# Side-chain recognition between a minibinder and a pyrophosphokinase

The target was 2-amino-4-hydroxy-6-hydroxymethyldihydropteridine pyrophosphokinase from Variovorax.

Target sequence: MSRSPARPAGRPNSGPPRGAPPRRAASGKGAPSKRSAAPVRRGRDEYPTVSAYVGLGANLGDAAATVQEAMTALGALQRTVVTARSSLYRSEPVNAEGPDFVNAVVALRTGLDAEQLLAALQRLEEAAGRERPFPNAPRTLDLDLLMYANTVRNSDTLTLPHPRMRERAFVLKPLAEIAPDKVPAAALARVSGQVVKRIV

Starting minibinder: FFNQYPLRFPDAEAKRAFKRLMREGREYLRRELAARGYGGLSEATIVNLIGYAFKRANPATDPEDITEEHVRRAFAAMRREMEKVPR

Predicted structure:
Amino acid sequence: MSRSPARPAGRPNSGPPRGAPPRRAASGKGAPSKRSAAPVRRGRDEYPTVSAYVGLGANLGDAAATVQEAMTALGALQRTVVTARSSLYRSEPVNAEGPDFVNAVVALRTGLDAEQLLAALQRLEEAAGRERPFPNAPRTLDLDLLMYANTVRNSDTLTLPHPRMRERAFVLKPLAEIAPDKVPAAALARVSGQVVKRIV
Amino acid sequence: FFNQYPLRFPDAEAKRAFKRLMREGREYLRRELAARGYGGLSEATIVNLIGYAFKRANPATDPEDITEEHVRRAFAAMRREMEKVPR
């Protein structure tokens, strides 16, 4: 019974054989039609079904390579696929001399819940420190969970949607590239004074 | 990252907390890293280290919403990371 409109995929095994004589499975006790603590089916015929958006940023070393490698790593997350990648965008630091920042946004579909996805992003940030100025120094890879479906969260560990994404051109420009329906024209206008330029 | 966007604080308390984080964080990290033989790191590296400590200690908090409690947590995180660096 596919009741839920939230389950667009039919059963993973389509093509029910009609007329095929059922094998009662002489299977153990309990006919398959029992409703008791019914045999747990793979109660998650889960495919990655939830849309999420992740912001990426780096500014040390080869920042463009760092961001590109992180996009690839996001596609390797369990139960997760990358559905779109923005171009890379560059901006200059605001208050001090220093290297340019490189940013991008990635769209995902994922079977992870929001907290699991956040934990996976934190692990990727930690792992991105292969070349370090001292032992155990963190890399400057910054991964932000921007949105997870239409979910609203306000816990000690997670705020969704990301609280300031609509104020930052380095988020809005890449996001508008891959998901223009998520970025109102007024929001882009409000950040137009922030210089952020596409580079690839 | 702290230096990527002009931060707009909602009140003077948040601004003071942020200034304290940056001033004391730079002082702490430069001193402790130098003592371990890793002096001379760029300002951008030091600022990034402070930002990562803040984010790890306060994962739900944007830096513009900083409080004194967030600063204390960020320093605790910085101290834990420095303990992992060999002298």

All structures and binding effects described here were computed rather than measured.

## Loop contacts and the target's arginines

The first candidate, P59L, replaced a binder loop proline that rested on target T157. Calculations indicated that the swap disfavored complex formation relative to the parent sequence, meaning the best design so far. No reliable bound structure emerged, but proline's rigidity may have helped shape the loop.

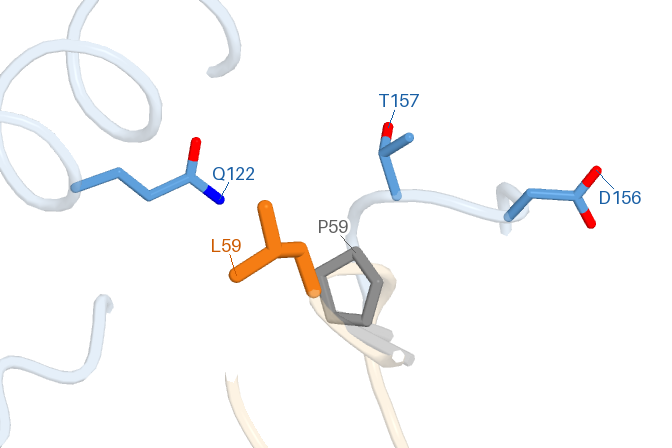
P59L laid onto the parent's pose near target Q122, D156 and T157, with the old side chain gray, the new one orange and target residues blue. Only one of the repeated predictions is pictured each time, with dashes for its possible hydrogen bonds; the text goes by what most predictions agree on, which may be fewer bonds.

Q4M removed a binder glutamine that hydrogen-bonded to target N103 and lay against F101 and F170. The variant was predicted to be a much weaker binder. Its position was uncertain, though methionine's similar length suggested that the lost amide mattered.

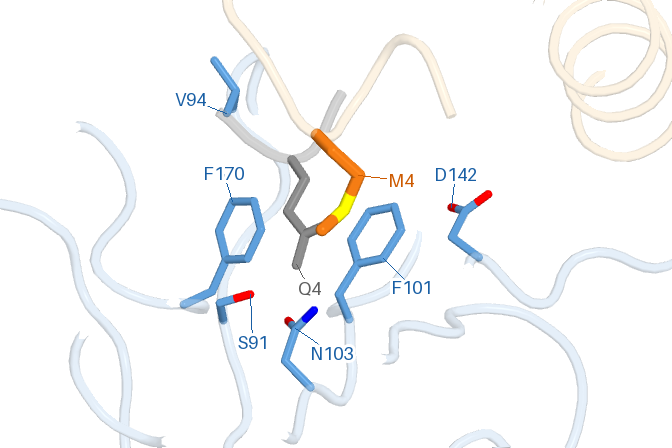
Q4M among target F101, N103 and F170.

E64Q and D65R together altered two binder acids that formed salt bridges with target R164, E64 also pairing with R168. Predicted affinity was severely compromised, and the complex could not be modelled reliably. Losing two negative charges and adding a positive one probably suited these arginines poorly, although neither swap was isolated.

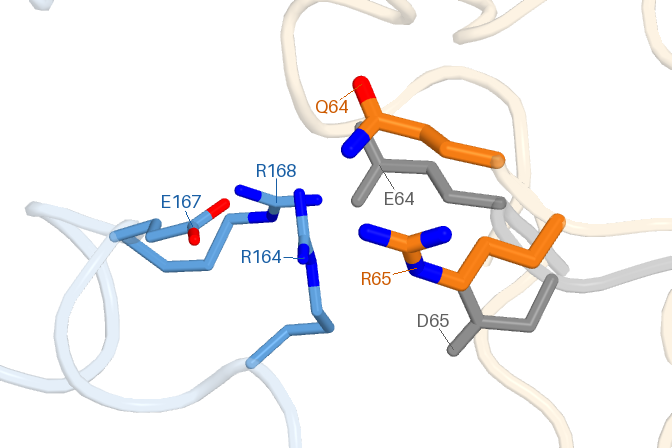
E64Q and D65R beside target R164, E167 and R168.

E64Y changed the same salt-bridging glutamate, while E81T changed a binder residue that only grazed target N136. In the model, this candidate engaged the target less strongly than the parent sequence. Lost salt bridges were a plausible cause, but there was no dependable structure, and either swap could have contributed.

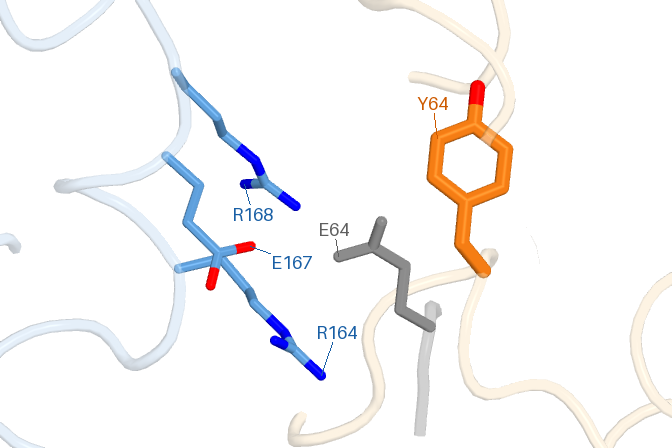
E64Y beside target R164, E167 and R168.

P59T and P86W replaced binder prolines touching target T157 and P135, respectively. The computed complex appeared far less stable and had no well-defined arrangement. As with P59L, a loop may have lost useful stiffness, though the bulky tryptophan could also have been responsible.

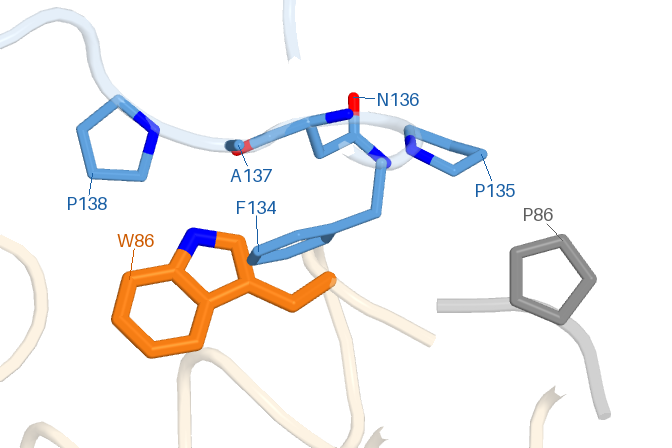
P86W laid onto the parent's pose near target F134, P135 and N136.

## Helix 2 and the surrounding loops

N48L exchanged an asparagine in the binder's second helix that hydrogen-bonded to target N59 and touched L60. Introducing it sharply decreased predicted affinity and left the binding geometry unresolved. Leucine's side chain, although similar in size, presumably could not stand in for the polar contact.

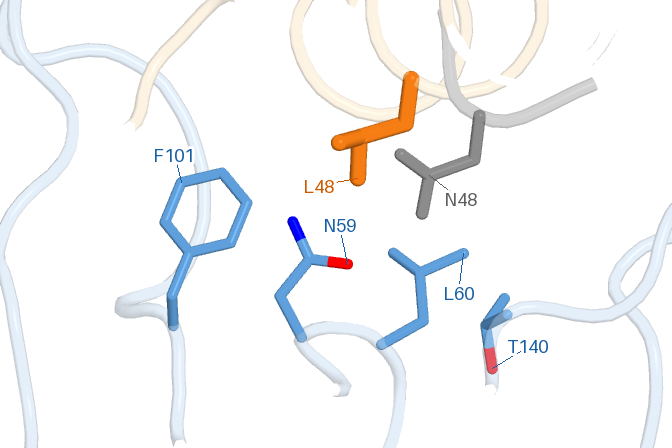
N48L among target N59, L60, F101 and T140.

Y38R replaced a binder ring that lay against target F134 and P135. Calculations indicated that it strongly disfavored complex formation. No trustworthy placement was found, but a flexible, charged side chain seemed a poor match for this nonpolar patch.

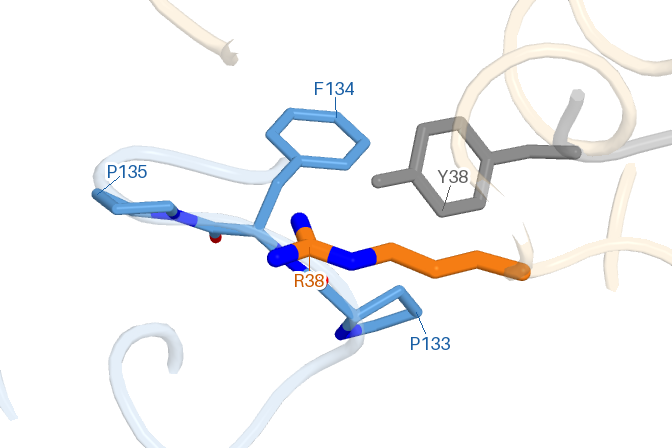
Y38R beside target P133, F134 and P135.

A60G removed the methyl group from a binder residue that touched target D156, T157 and L158 and hydrogen-bonded through its backbone to T159. The variant was predicted to be the weaker binder, with no settled position. Glycine may have both reduced packing and loosened the backbone.

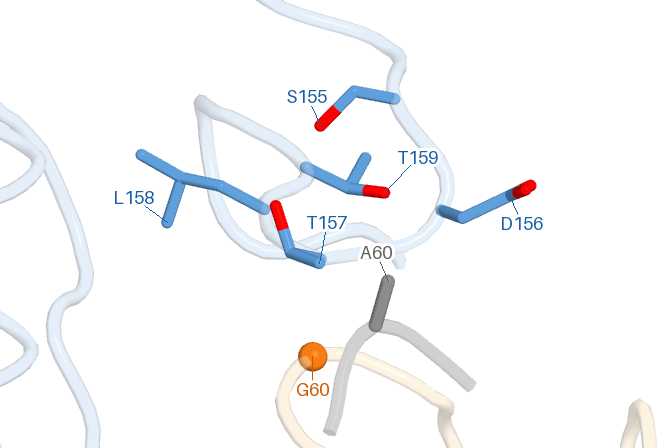
A60G along target S155 to T159.

The next candidate combined Q4Y, at the binder's hydrogen bond to target N103, with L49S, at a leucine touching target F134 and P138. Predicted affinity was compromised, and the new contacts could not be assigned. Loss of the amide, of hydrophobic packing, or of both could have explained the decline.

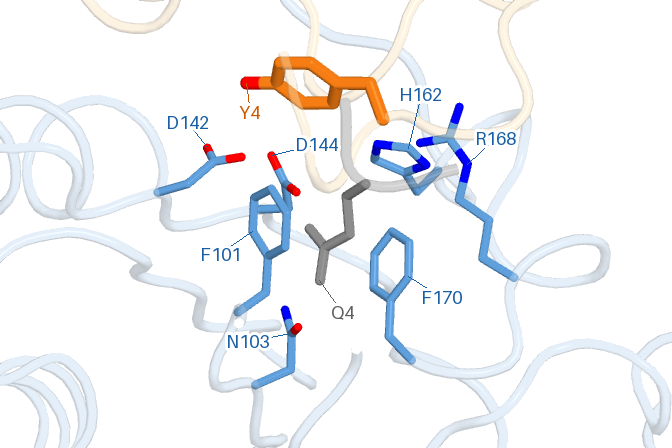
Q4Y laid onto the parent's pose near target F101, N103 and F170.

Q4F changed that glutamine again, alongside A60L at the binder alanine facing target D156 to L158. The modelled candidate engaged the target far less strongly and lacked a clear binding mode. The result fitted a need for the Q4 amide, although crowding at position 60 was also possible.

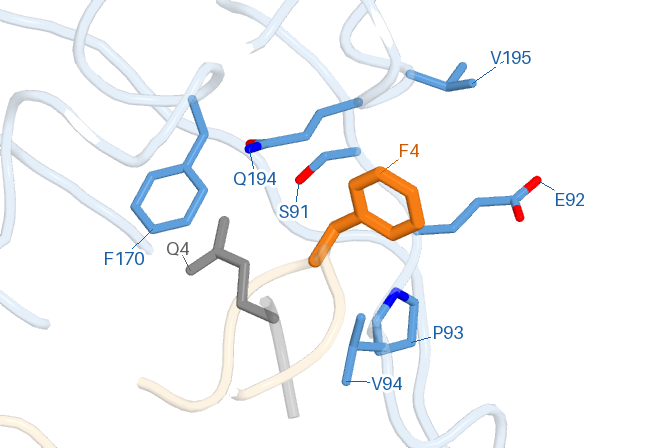
Q4F near target S91, V94, F170 and Q194.

## The binder's N-terminus and the patch around target F134

F1I altered the binder's first residue, which nestled among target G57, A58, N59, F101, T140 and D142. The computed complex appeared far less stable. Its geometry remained uncertain, but isoleucine's branch next to the backbone may have fitted this site poorly.

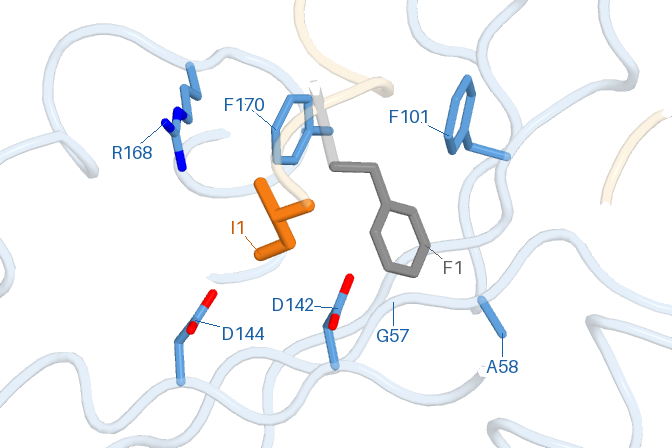
F1I among target G57, A58, F101 and D142.

Y38H and L41Y changed two binder residues resting on target F134, with Y38 also covering P135. Introducing the pair greatly decreased predicted affinity and gave no credible bound arrangement. Added polarity at position 38 or added bulk at 41 might have disturbed the packing. No swap so far had been kept, so the starting design remained the parent sequence.

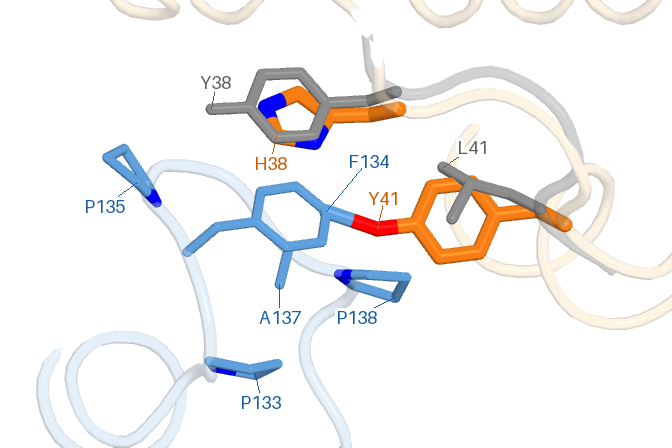
Y38H and L41Y near target P133, F134 and P135.

L7Y replaced a binder loop residue with no steady target contact, and E81M replaced the third-helix glutamate that brushed target N136. Calculations indicated that the pair favored complex formation, and both swaps were carried forward. Y7 only skimmed target R168, whereas M81 settled against target P138. Elsewhere, binder L41, D62 and M82 gained contacts with target P133, P163 and F134, respectively. Broader nonpolar packing was a likely explanation, but neither swap could be credited alone.

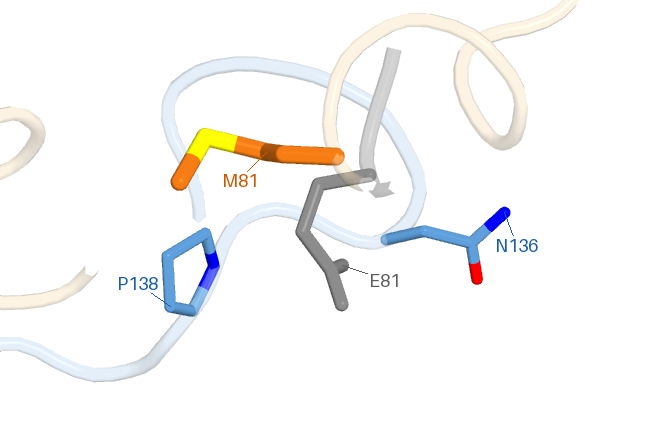
E81M beside target N136 and P138.

F1M was built on this new parent sequence, in which binder F1 touched target G57, A58, F101 and D142. The variant was predicted to be the stronger binder, and the swap was kept. M1 touched A58, F101 and D142, so new contacts did not explain the gain. An unbranched, flexible chain perhaps adapted to the site better than phenylalanine or isoleucine.

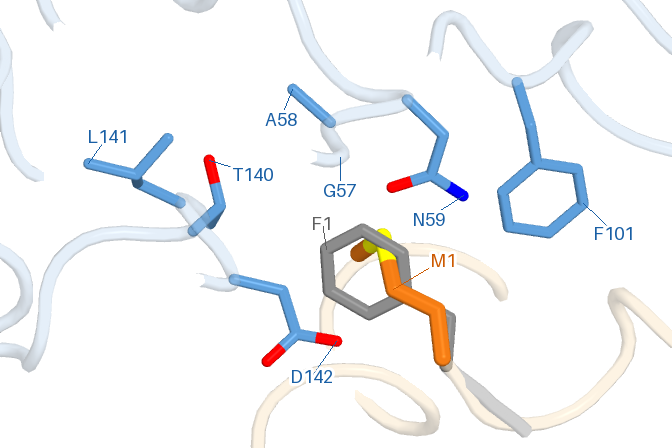
F1M among target G57, A58, F101 and D142.

## Around target R164, N59 and L60

D65F replaced a binder aspartate that formed a salt bridge with target R164. Predicted affinity was compromised, and the swap was dropped. The ring still lay against R164, but that contact apparently did not make up for the lost charge pair.

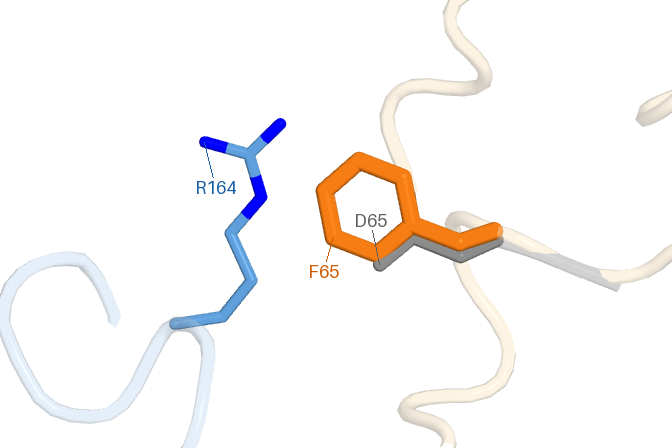
D65F beside target R164.

N48D put an acid in place of the binder amide that hydrogen-bonded to target N59 and touched L60. In the model, the candidate engaged the target far less strongly than the parent sequence, and it was set aside. Its contacts were unresolved. Because aspartate nearly matches asparagine in shape, this result and N48L together suggested a need for a neutral, hydrogen-bonding group.

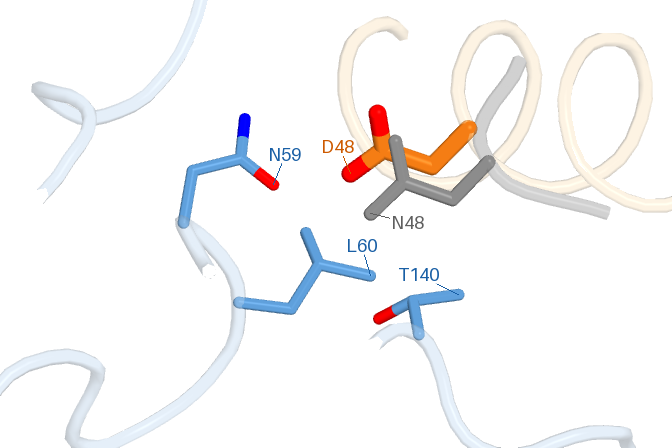
N48D near target N59, L60 and T140.

T45V changed a threonine in the binder's second helix that made only glancing contact with target L60 and P133. Introducing it increased predicted affinity, and it was retained. V45 packed against both residues, and binder N48 gained contact with target T140, while the backbone hydrogen bond between binder N3 and target V94 disappeared. A methyl in place of the hydroxyl probably suited these nonpolar neighbors.

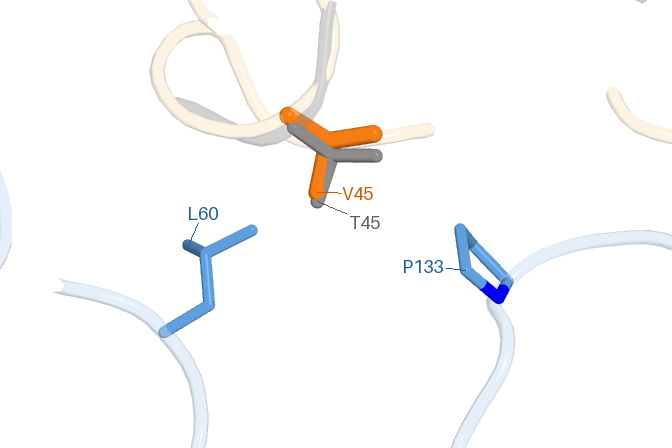
T45V beside target L60 and P133.

## The interface as a whole

The best design carried F1M, L7Y, T45V and E81M. It was predicted to bind far better than the starting design, and its interface was modelled with confidence.

Final sequence: MFNQYPYRFPDAEAKRAFKRLMREGREYLRRELAARGYGGLSEAVIVNLIGYAFKRANPATDPEDITEEHVRRAFAAMRRMMEKVPR

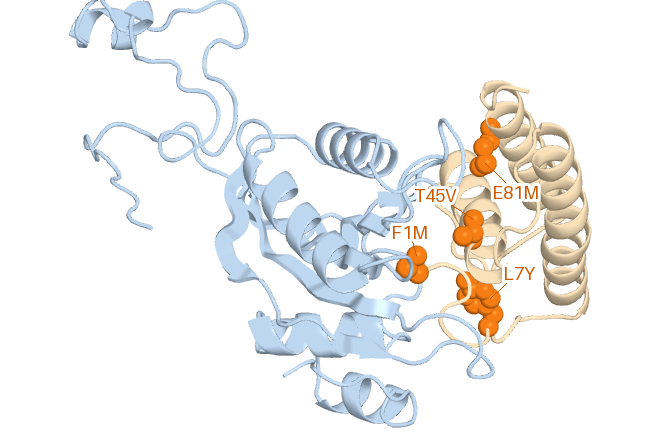
The final complex, with the target pale blue, the binder pale orange and the side chains that differ from the start as orange spheres.

The predictions favored nonpolar coverage of the target loop from P133 to P138, supplied by binder Y38, L41, V45, L49, M81 and P86, although only positions 38 and 45 were tested alone. At binder position 1 they preferred flexible methionine to phenylalanine, and both to branched isoleucine.

They also favored keeping the binder's polar partners: neutral amides at Q4 and N48, facing target N103 and N59, and acids at D65 and probably E64, facing the target's arginines. Binder P59 and A60 were best left rigid and compact along target T157 to T159. Binder K55 paired with target E125, D142 and D144 but was never varied. By these predictions, the changes to avoid were trading those amides or acids for hydrophobic groups, placing charge at position 38 or 48, and loosening the loop at positions 59 and 60.